The site on this RNA-binding S4 domain-containing protein from Pseudomonadota posed an awkward chemical problem. Its helices, strands and loops were crowded with arginines and glutamates, with alanines, leucines and tyrosines in between, so a binder had to accommodate both kinds of charge while finding nonpolar surface to bury. Every structure and every conclusion about binding here came from computation, not measurement.

The target sequence: MPASHSQTAPGATQRLDLWLWYARLFKTRRLAAHAVQGGKVHLNDQRVKAAHVVRVEDALSVSRSGYTLRLTVRALPLRRGPAAEAEQCYEETAASRAQRETVAEQQRLAAACMPRSAERPTRQGRRELRRLRGRE

The starting binder, a nanobody numbered sequentially along its chain: EVQLVESGGGLVQPGGSLRLSCVGSGRYLNDYSVGWYRQAPGQEPEFLARILTSGFPRYADSVKGRFTISRDLAKSTVYLQMDYLKPEDTAVYYCNASDIFGDEEAWGQGTQVTVSS

The two are predicted to dock like this:
Amino acid sequence: MPASHSQTAPGATQRLDLWLWYARLFKTRRLAAHAVQGGKVHLNDQRVKAAHVVRVEDALSVSRSGYTLRLTVRALPLRRGPAAEAEQCYEETAASRAQRETVAEQQRLAAACMPRSAERPTRQGRRELRRLRGRE
Amino acid sequence: EVQLVESGGGLVQPGGSLRLSCVGSGRYLNDYSVGWYRQAPGQEPEFLARILTSGFPRYADSVKGRFTISRDLAKSTVYLQMDYLKPEDTAVYYCNASDIFGDEEAWGQGTQVTVSS
Repeated sequence: MPASHSQTAPGATQRLDLWLWYARLFKTRRLAAHAVQGGKVHLNDQRVKAAHVVRVEDALSVSRSGYTLRLTVRALPLRRGPAAEAEQCYEETAASRAQRETVAEQQRLAAACMPRSAERPTRQGRRELRRLRGRE
Repeated sequence: EVQLVESGGGLVQPGGSLRLSCVGSGRYLNDYSVGWYRQAPGQEPEFLARILTSGFPRYADSVKGRFTISRDLAKSTVYLQMDYLKPEDTAVYYCNASDIFGDEEAWGQGTQVTVSS
């Protein structure tokens, strides 16, 4: 556990919407708050407000497209770090991970069957890729 | 939005080797796992390998021992080393980048690999 990047005090709390954003479960804090307000996030099996606090050992469920993410809070990070740091903040149940990975792989294989010519990168994206290739 | 470009495909004799590359925009490997897939004409797409954001590799049983996935964080590139190639490895190979929860996903354009004498 990277102690310099998480709270260590006994009984420490953090706002749920902030934690969801720091743990990278949502791209922005606003999206995290929206999901909590919309009933997509349950804390210890109960619907809560976005301002509600979370503690280490709390159980969370997060409804997503096609599956429900189930996890236990393991740390309260002090910032939104890279994915590897964020993943240390929680422990996902084996069943949740298995379902999530199955759904994701089914979606990826379905997308691989679709014609690629209908999906074009943006003009910005093409310029970025040319720049990266030029560096190699 | 992550943009991906595959390269390294081509014609190779049975028993030969190729290394495919998947270059992505920015420091995308900090936040995305990257996988390789292939599709031969008339066949369903097939998962081959994925490298997680931690750097841990996973492989399909059909290619374990012959294919090796790796990455270079500084070059924002994921590689698929393919050894002991067989005619049945002939396909278009695609790379895919996904975040852990499936909220963001990108595919490359594909690179042709042909294994023929």

In the starting model, the binder's framework lay along the target helix carrying E105, R108 and A112, while CDR3 reached toward the target's L25, R64 and R100. This binder was the current lead until something outranked it, and each design was built on, and compared with, the lead of the moment.

The first design made N96T at the base of CDR3, where the asparagine rested against the target's R108. The predicted effect was a severe impairment, with no reliable binding pose. Threonine branches close to the backbone and may have disturbed the footing of the loop, though no contacts were available to confirm that.

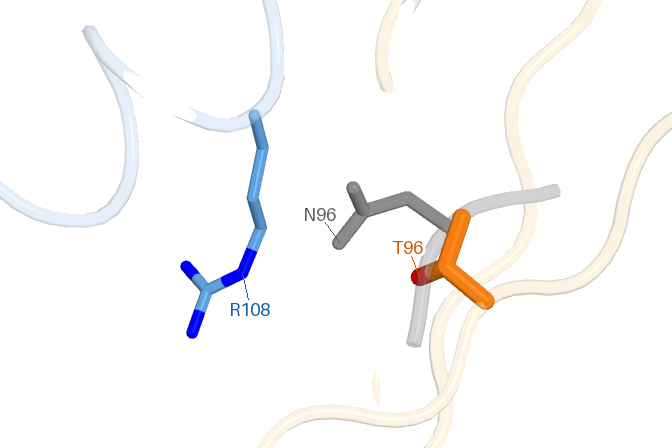
N96T beside the target's R108, with the old side chain gray, the new one orange and the target blue. These views use one predicted model apiece and draw its polar contacts as dashes; the text counts only contacts that most of the models share.

F101Q/E104W altered two CDR3 residues. The phenylalanine sat among the target's L25, R64, L69 and R100, its backbone hydrogen-bonded to Y67, and the glutamate formed a salt bridge with K27. According to the prediction, the pair made the binder far worse at holding the target. No convincing complex emerged. A polar amide seemed a poor replacement for an enclosed ring, but the tryptophan could have contributed too.

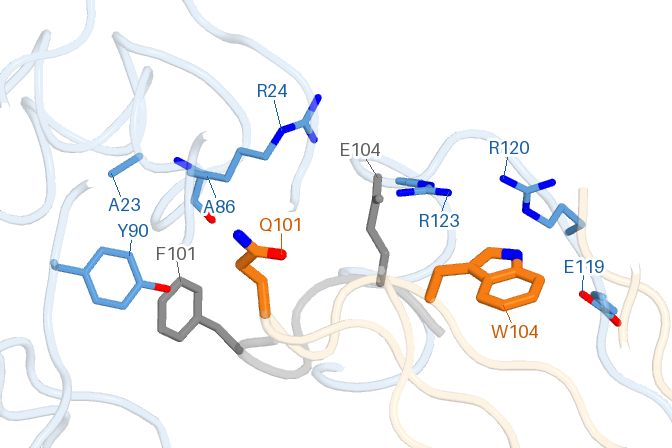
F101Q/E104W, with target residues including R24, Y90 and R120.

R50D/I100S replaced a CDR2 arginine that lay against the target's R108 despite their like charges, and a CDR3 isoleucine that touched E87 and made a backbone hydrogen bond to R100. This was probably a much worse binder, as the model could not place it with confidence. Any benefit from relieving the repulsion was apparently outweighed, although the two losses of side-chain bulk could not be judged separately.

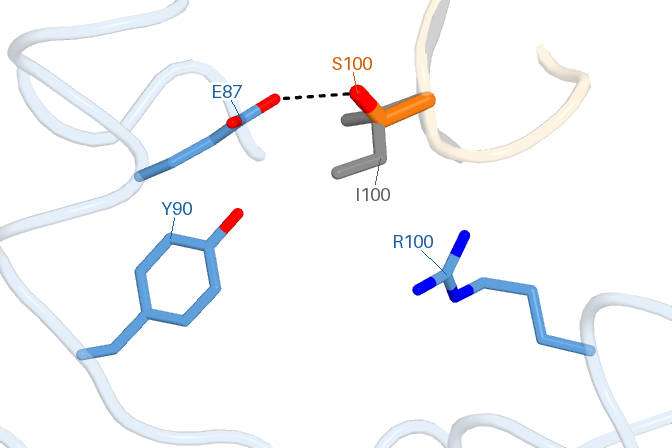
I100S with the target's E87, Y90 and R100.

D103Y removed a CDR3 salt bridge to the target's R64. The computed result was a wash. In a shifted pose, the tyrosine leaned on the target's F26 and R64 and hydrogen-bonded to the latter. The binder's D31 gained a hydrogen bond to the backbone of A83, while its F101 lost the one to Y67. Ring packing seemed to repay the lost charge pair.

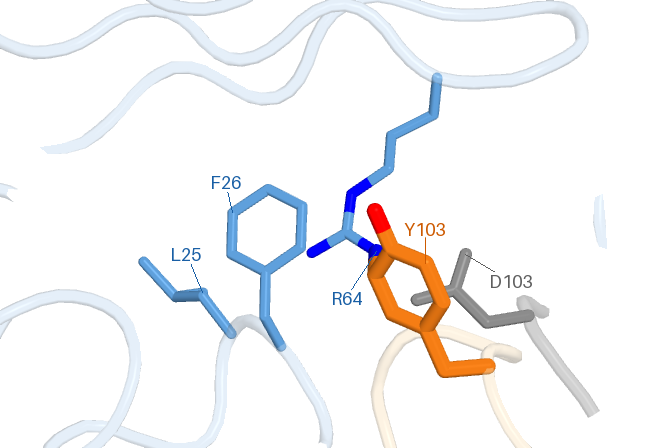
D103Y with the target's L25, F26 and R64.

G26R put a long cation in CDR1, where the glycine had no stable contact with the target. The prediction left the binder no better or worse. The pose moved, but the arginine found no lasting partner either, which presumably explained the indifference.

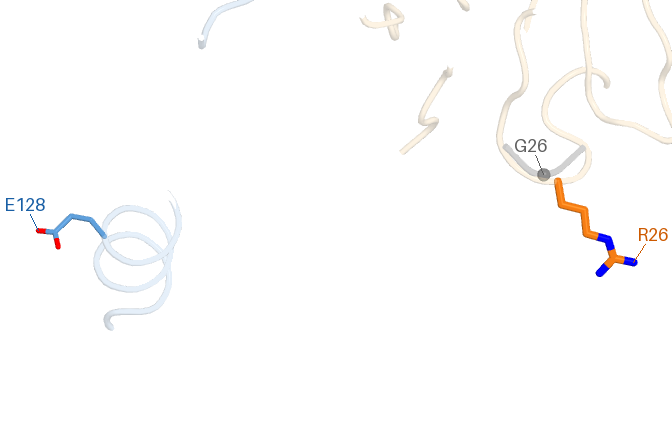
G26R and the target's E128.

D31L/D103M exchanged two aspartates for hydrophobic residues, one in CDR1 paired with the target's R24 and the other in CDR3 paired with R64. The modelled binder was far worse and had no dependable pose. Since D103Y had been tolerated, suspicion fell on losing the R24 salt bridge, but methionine might simply have failed where tyrosine coped.

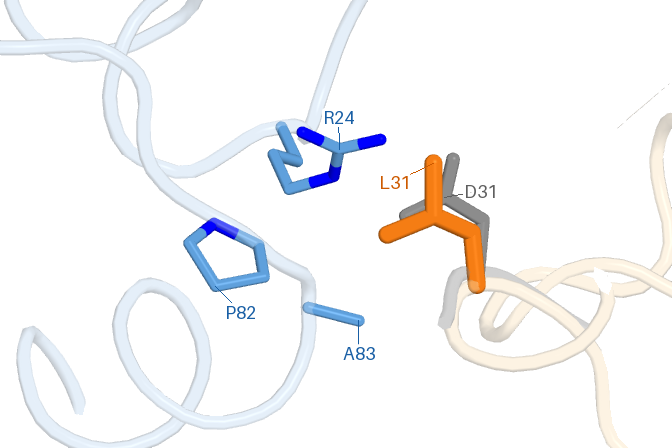
D31L, overlaid on the earlier pose, with the target's R24, P82 and A83.

N96D/D103S moved a negative charge within CDR3, changing the residues that met the target's R108 and R64, respectively. A large impairment was predicted, and the docking became uncertain. An acid near R108 was evidently not enough. The binder's position 96 may have been sensitive again, or serine too small to compensate for the lost salt bridge.

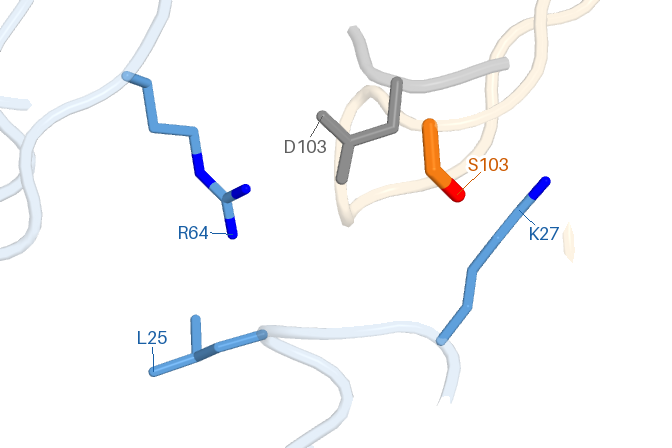
D103S, overlaid on the earlier pose, with the target's L25, K27 and R64.

T53R changed a CDR2 threonine that touched the target's A83 and hydrogen-bonded to E87. By the prediction, the binder held the target about as well as before. The pose adjusted and the arginine formed a salt bridge with E87, but no longer packed against A83. The charge pair probably earned little more than the contacts it replaced.

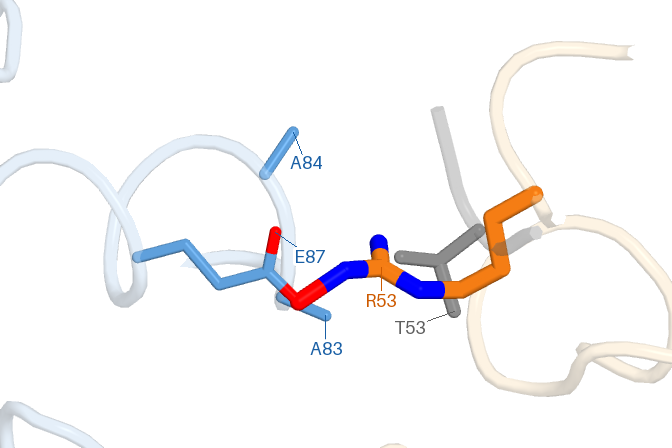
T53R with the target's A83, A84 and E87.

F101Y added just a hydroxyl to the CDR3 ring enclosed by the target's L25, R64, L69 and R100. This was probably a far worse binder, for which the model found no trustworthy arrangement. The likely reading was a snug niche with neither room nor a partner for a polar tip.

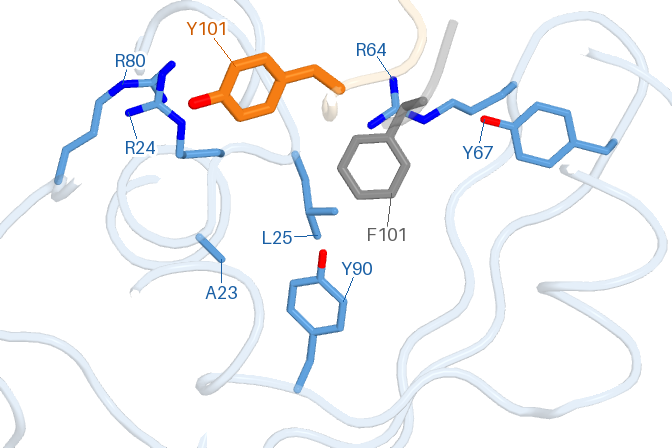
F101Y, overlaid on the earlier pose, with target residues including L25, R64 and Y67.

E104F gave up the CDR3 salt bridge to the target's K27. In the computation it came out about even. The pose shifted and the ring only grazed K27, suggesting that this salt bridge had been worth little.

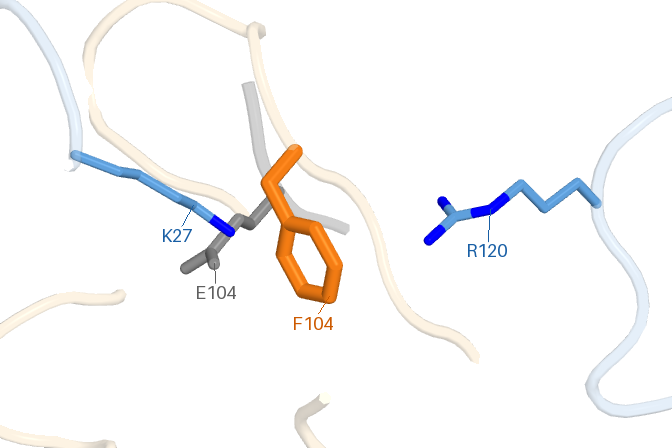
E104F with the target's K27 and R120.

D103W put a larger ring in place of the aspartate paired with the target's R64. Predicted binding was essentially unchanged. The repositioned indole lay against the target's L25, F26 and R64 and hydrogen-bonded to the L25 backbone. On the binder, D31 reached the A83 backbone and F101 touched R24, but F101 lost its bond to Y67 and N96 left R108. Gains and losses apparently cancelled, and the N96 contact looked dispensable in itself.

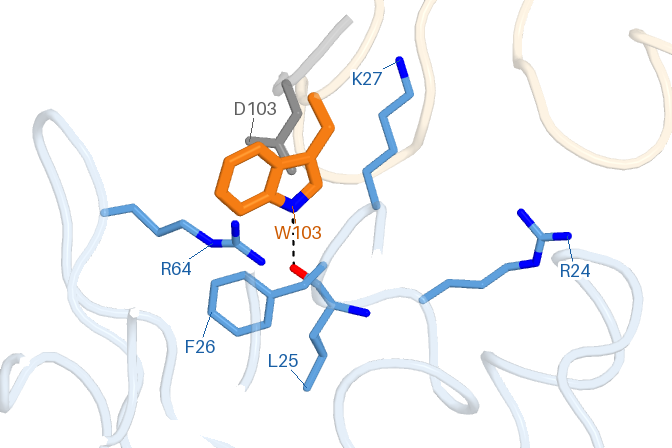
D103W with target residues including L25, F26 and R64.

I100Y/E104I changed the CDR3 isoleucine beside the target's E87 and R100, together with the glutamate paired with K27. This design was probably a better binder, and it became the current lead. The tyrosine kept the backbone bond to R100, packed against the target's E87, Y90 and R100, and hydrogen-bonded to E92 and R100. The new isoleucine settled on R108. As the pose shifted, the binder's own E105 took over the K27 salt bridge, its D31 bonded to the A83 backbone, and its F101 traded R100 for R24. Broader packing plausibly helped, but neither substitution could be credited alone.

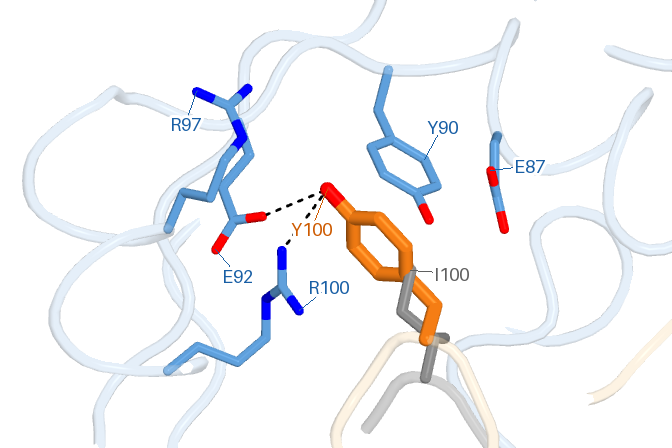
I100Y with the target's E87, Y90, E92, R97 and R100.

Y100F then removed the hydroxyl from that tyrosine, with its hydrogen bonds to the target's E92 and R100. The prediction was an improvement, and this became the current lead. The ring retained its packing and backbone bond. In the adjusted pose, the binder's N30 touched P82 and bonded backbone to backbone with A83, and its R50 paired with the target's E105. The binder's D31 lost its A83 bond, and its Y37 lost packing on E105 and a bond to R108. Perhaps the hydroxyl's bonds had not repaid the cost of stripping away water.

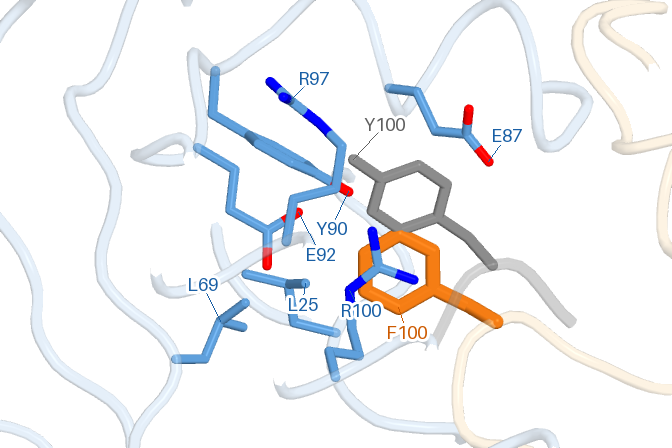
Y100F with target residues including E87, Y90, E92 and R100.

F101I replaced the ring then touching the target's L25, R64 and R100 with a branched aliphatic group. According to the prediction, the binder held the target much less well. Isoleucine merely brushed its surroundings, while the binder's F100 left E87 for L25 and L69, and its D103 touched K27. Hydrophobicity alone seemed insufficient without the flat ring's shape.

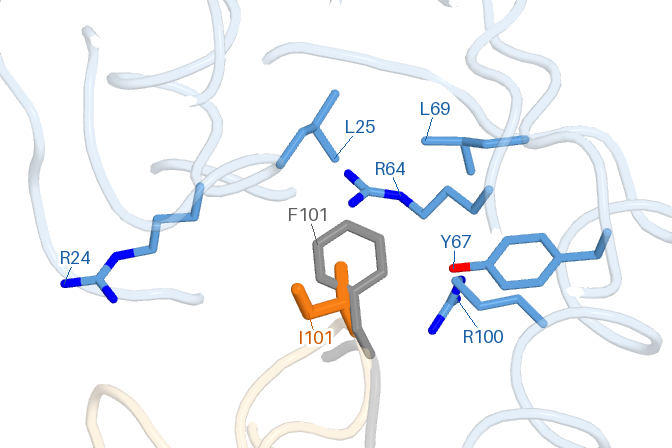
F101I with target residues including L25, R64, Y67 and R100.

T53V swapped a hydroxyl for a methyl in the CDR2 residue that touched the target's A83 and hydrogen-bonded to E87. The modelled binder was better, and took over as the current lead. Valine packed against both A83 and A84. The binder's N30 added a backbone bond to A84 and ceded P82 to D31, which regained its bond to the A83 backbone. Given the neutral T53R, covering the alanines appeared more useful than engaging E87.

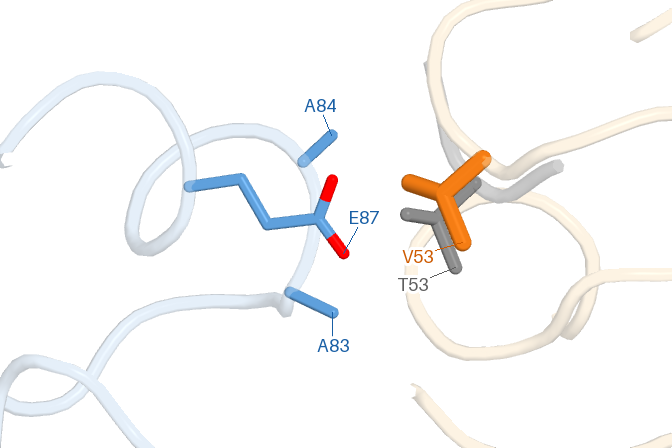
T53V with the target's A83, A84 and E87.

S33A trimmed a CDR1 serine that was only in glancing contact with the target's R108. An impairment was predicted. The pose shifted and the alanine made no consistent contact. So small a contact change did not explain the result, though the hydroxyl may have supported the binder's own structure.

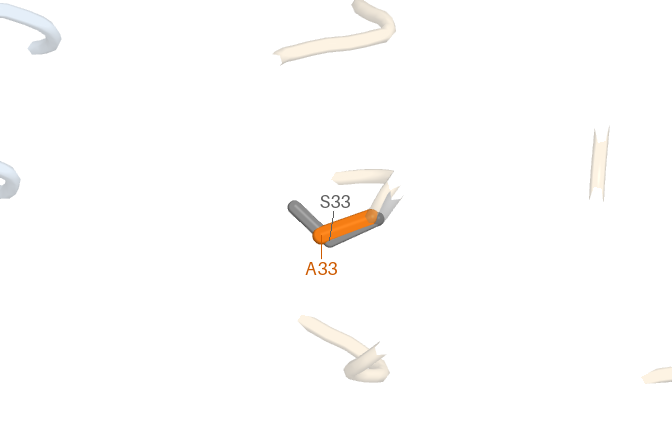
S33A, with the old binder overlaid on the new pose and no target residue near enough to draw.

L52I/F100Y altered a CDR2 leucine that skimmed the target's E101, and restored the hydroxyl to the ring lying against L69, E87, Y90 and R100. The prediction made the binder worse at holding the target. Isoleucine had no lasting contact, and tyrosine recovered its bonds to E92 and R100 but lost L69, while the binder's Y37 regained packing on the target's E105. This agreed with the earlier preference for phenylalanine, although L52I may have shared the blame.

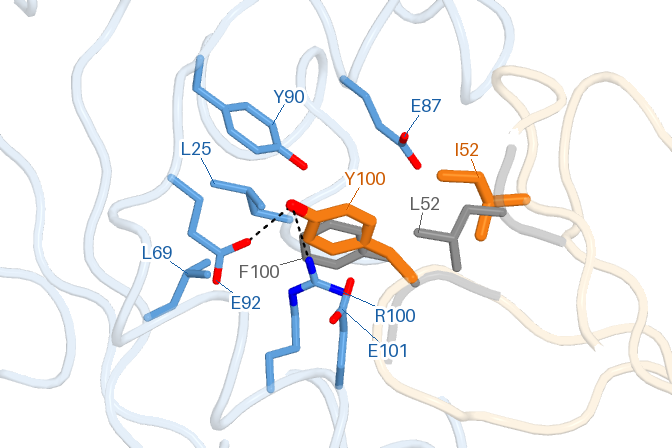
L52I/F100Y with target residues including L69, E92, R100 and E101.

S98V replaced a CDR3 serine that both touched and hydrogen-bonded to the target's R108. This was probably a far worse binder, with no credible pose. Valine could not accept that hydrogen bond and may also have crowded the arginine.

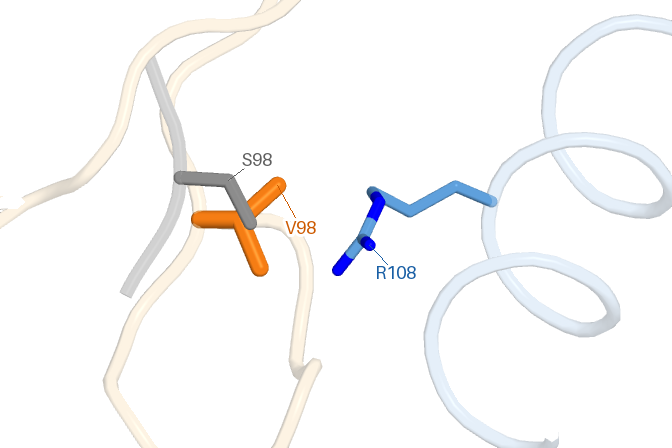
S98V with the target's R108.

The best design therefore carried T53V/I100F/E104I. It was predicted to bind far better than the starting nanobody, with a confidently modelled interface.

Its sequence: EVQLVESGGGLVQPGGSLRLSCVGSGRYLNDYSVGWYRQAPGQEPEFLARILVSGFPRYADSVKGRFTISRDLAKSTVYLQMDYLKPEDTAVYYCNASDFFGDIEAWGQGTQVTVSS

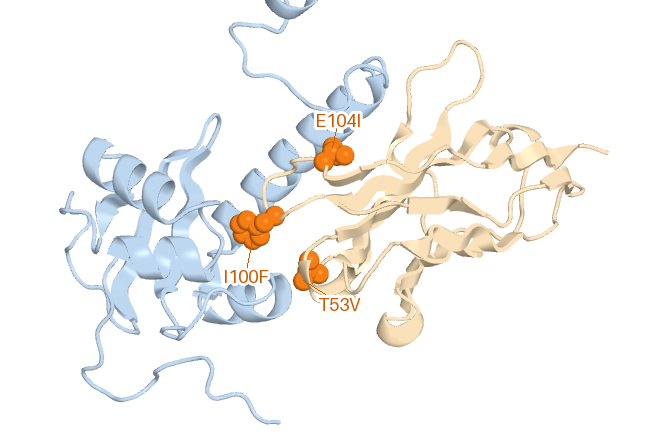
The whole final complex, with the target pale blue, the binder pale orange and the side chains that differ from the start as orange spheres.

The predictions favored a pair of phenylalanines in the binder's CDR3: F100 against the target's L69, E87, Y90 and R100, and F101 against L25 and R64. A hydroxyl was unwelcome on either ring, especially at 101, where isoleucine also fared badly. They favored a small nonpolar residue at binder position 53 over the target's A83 and A84. Around the target's R108, they supported keeping the binder's small, polar S98, with I104 and R50 packed alongside, and leaving N96 and S33 alone.

The final model also paired the binder's D31, R50, R58 and D99 with the target's R24, E105, E101 and K27, respectively, and laid the binder's framework residues Y37, P45, F47, Y94 and W107 along the target from E105 to R116, though none of these was tested singly. Binder positions 103 and 104 tolerated aromatic rings in place of their salt bridges. Overall, the predictions favored well-fitted nonpolar packing with the key polar contacts preserved, and gave no reward for simply adding a salt bridge or hydrogen bond.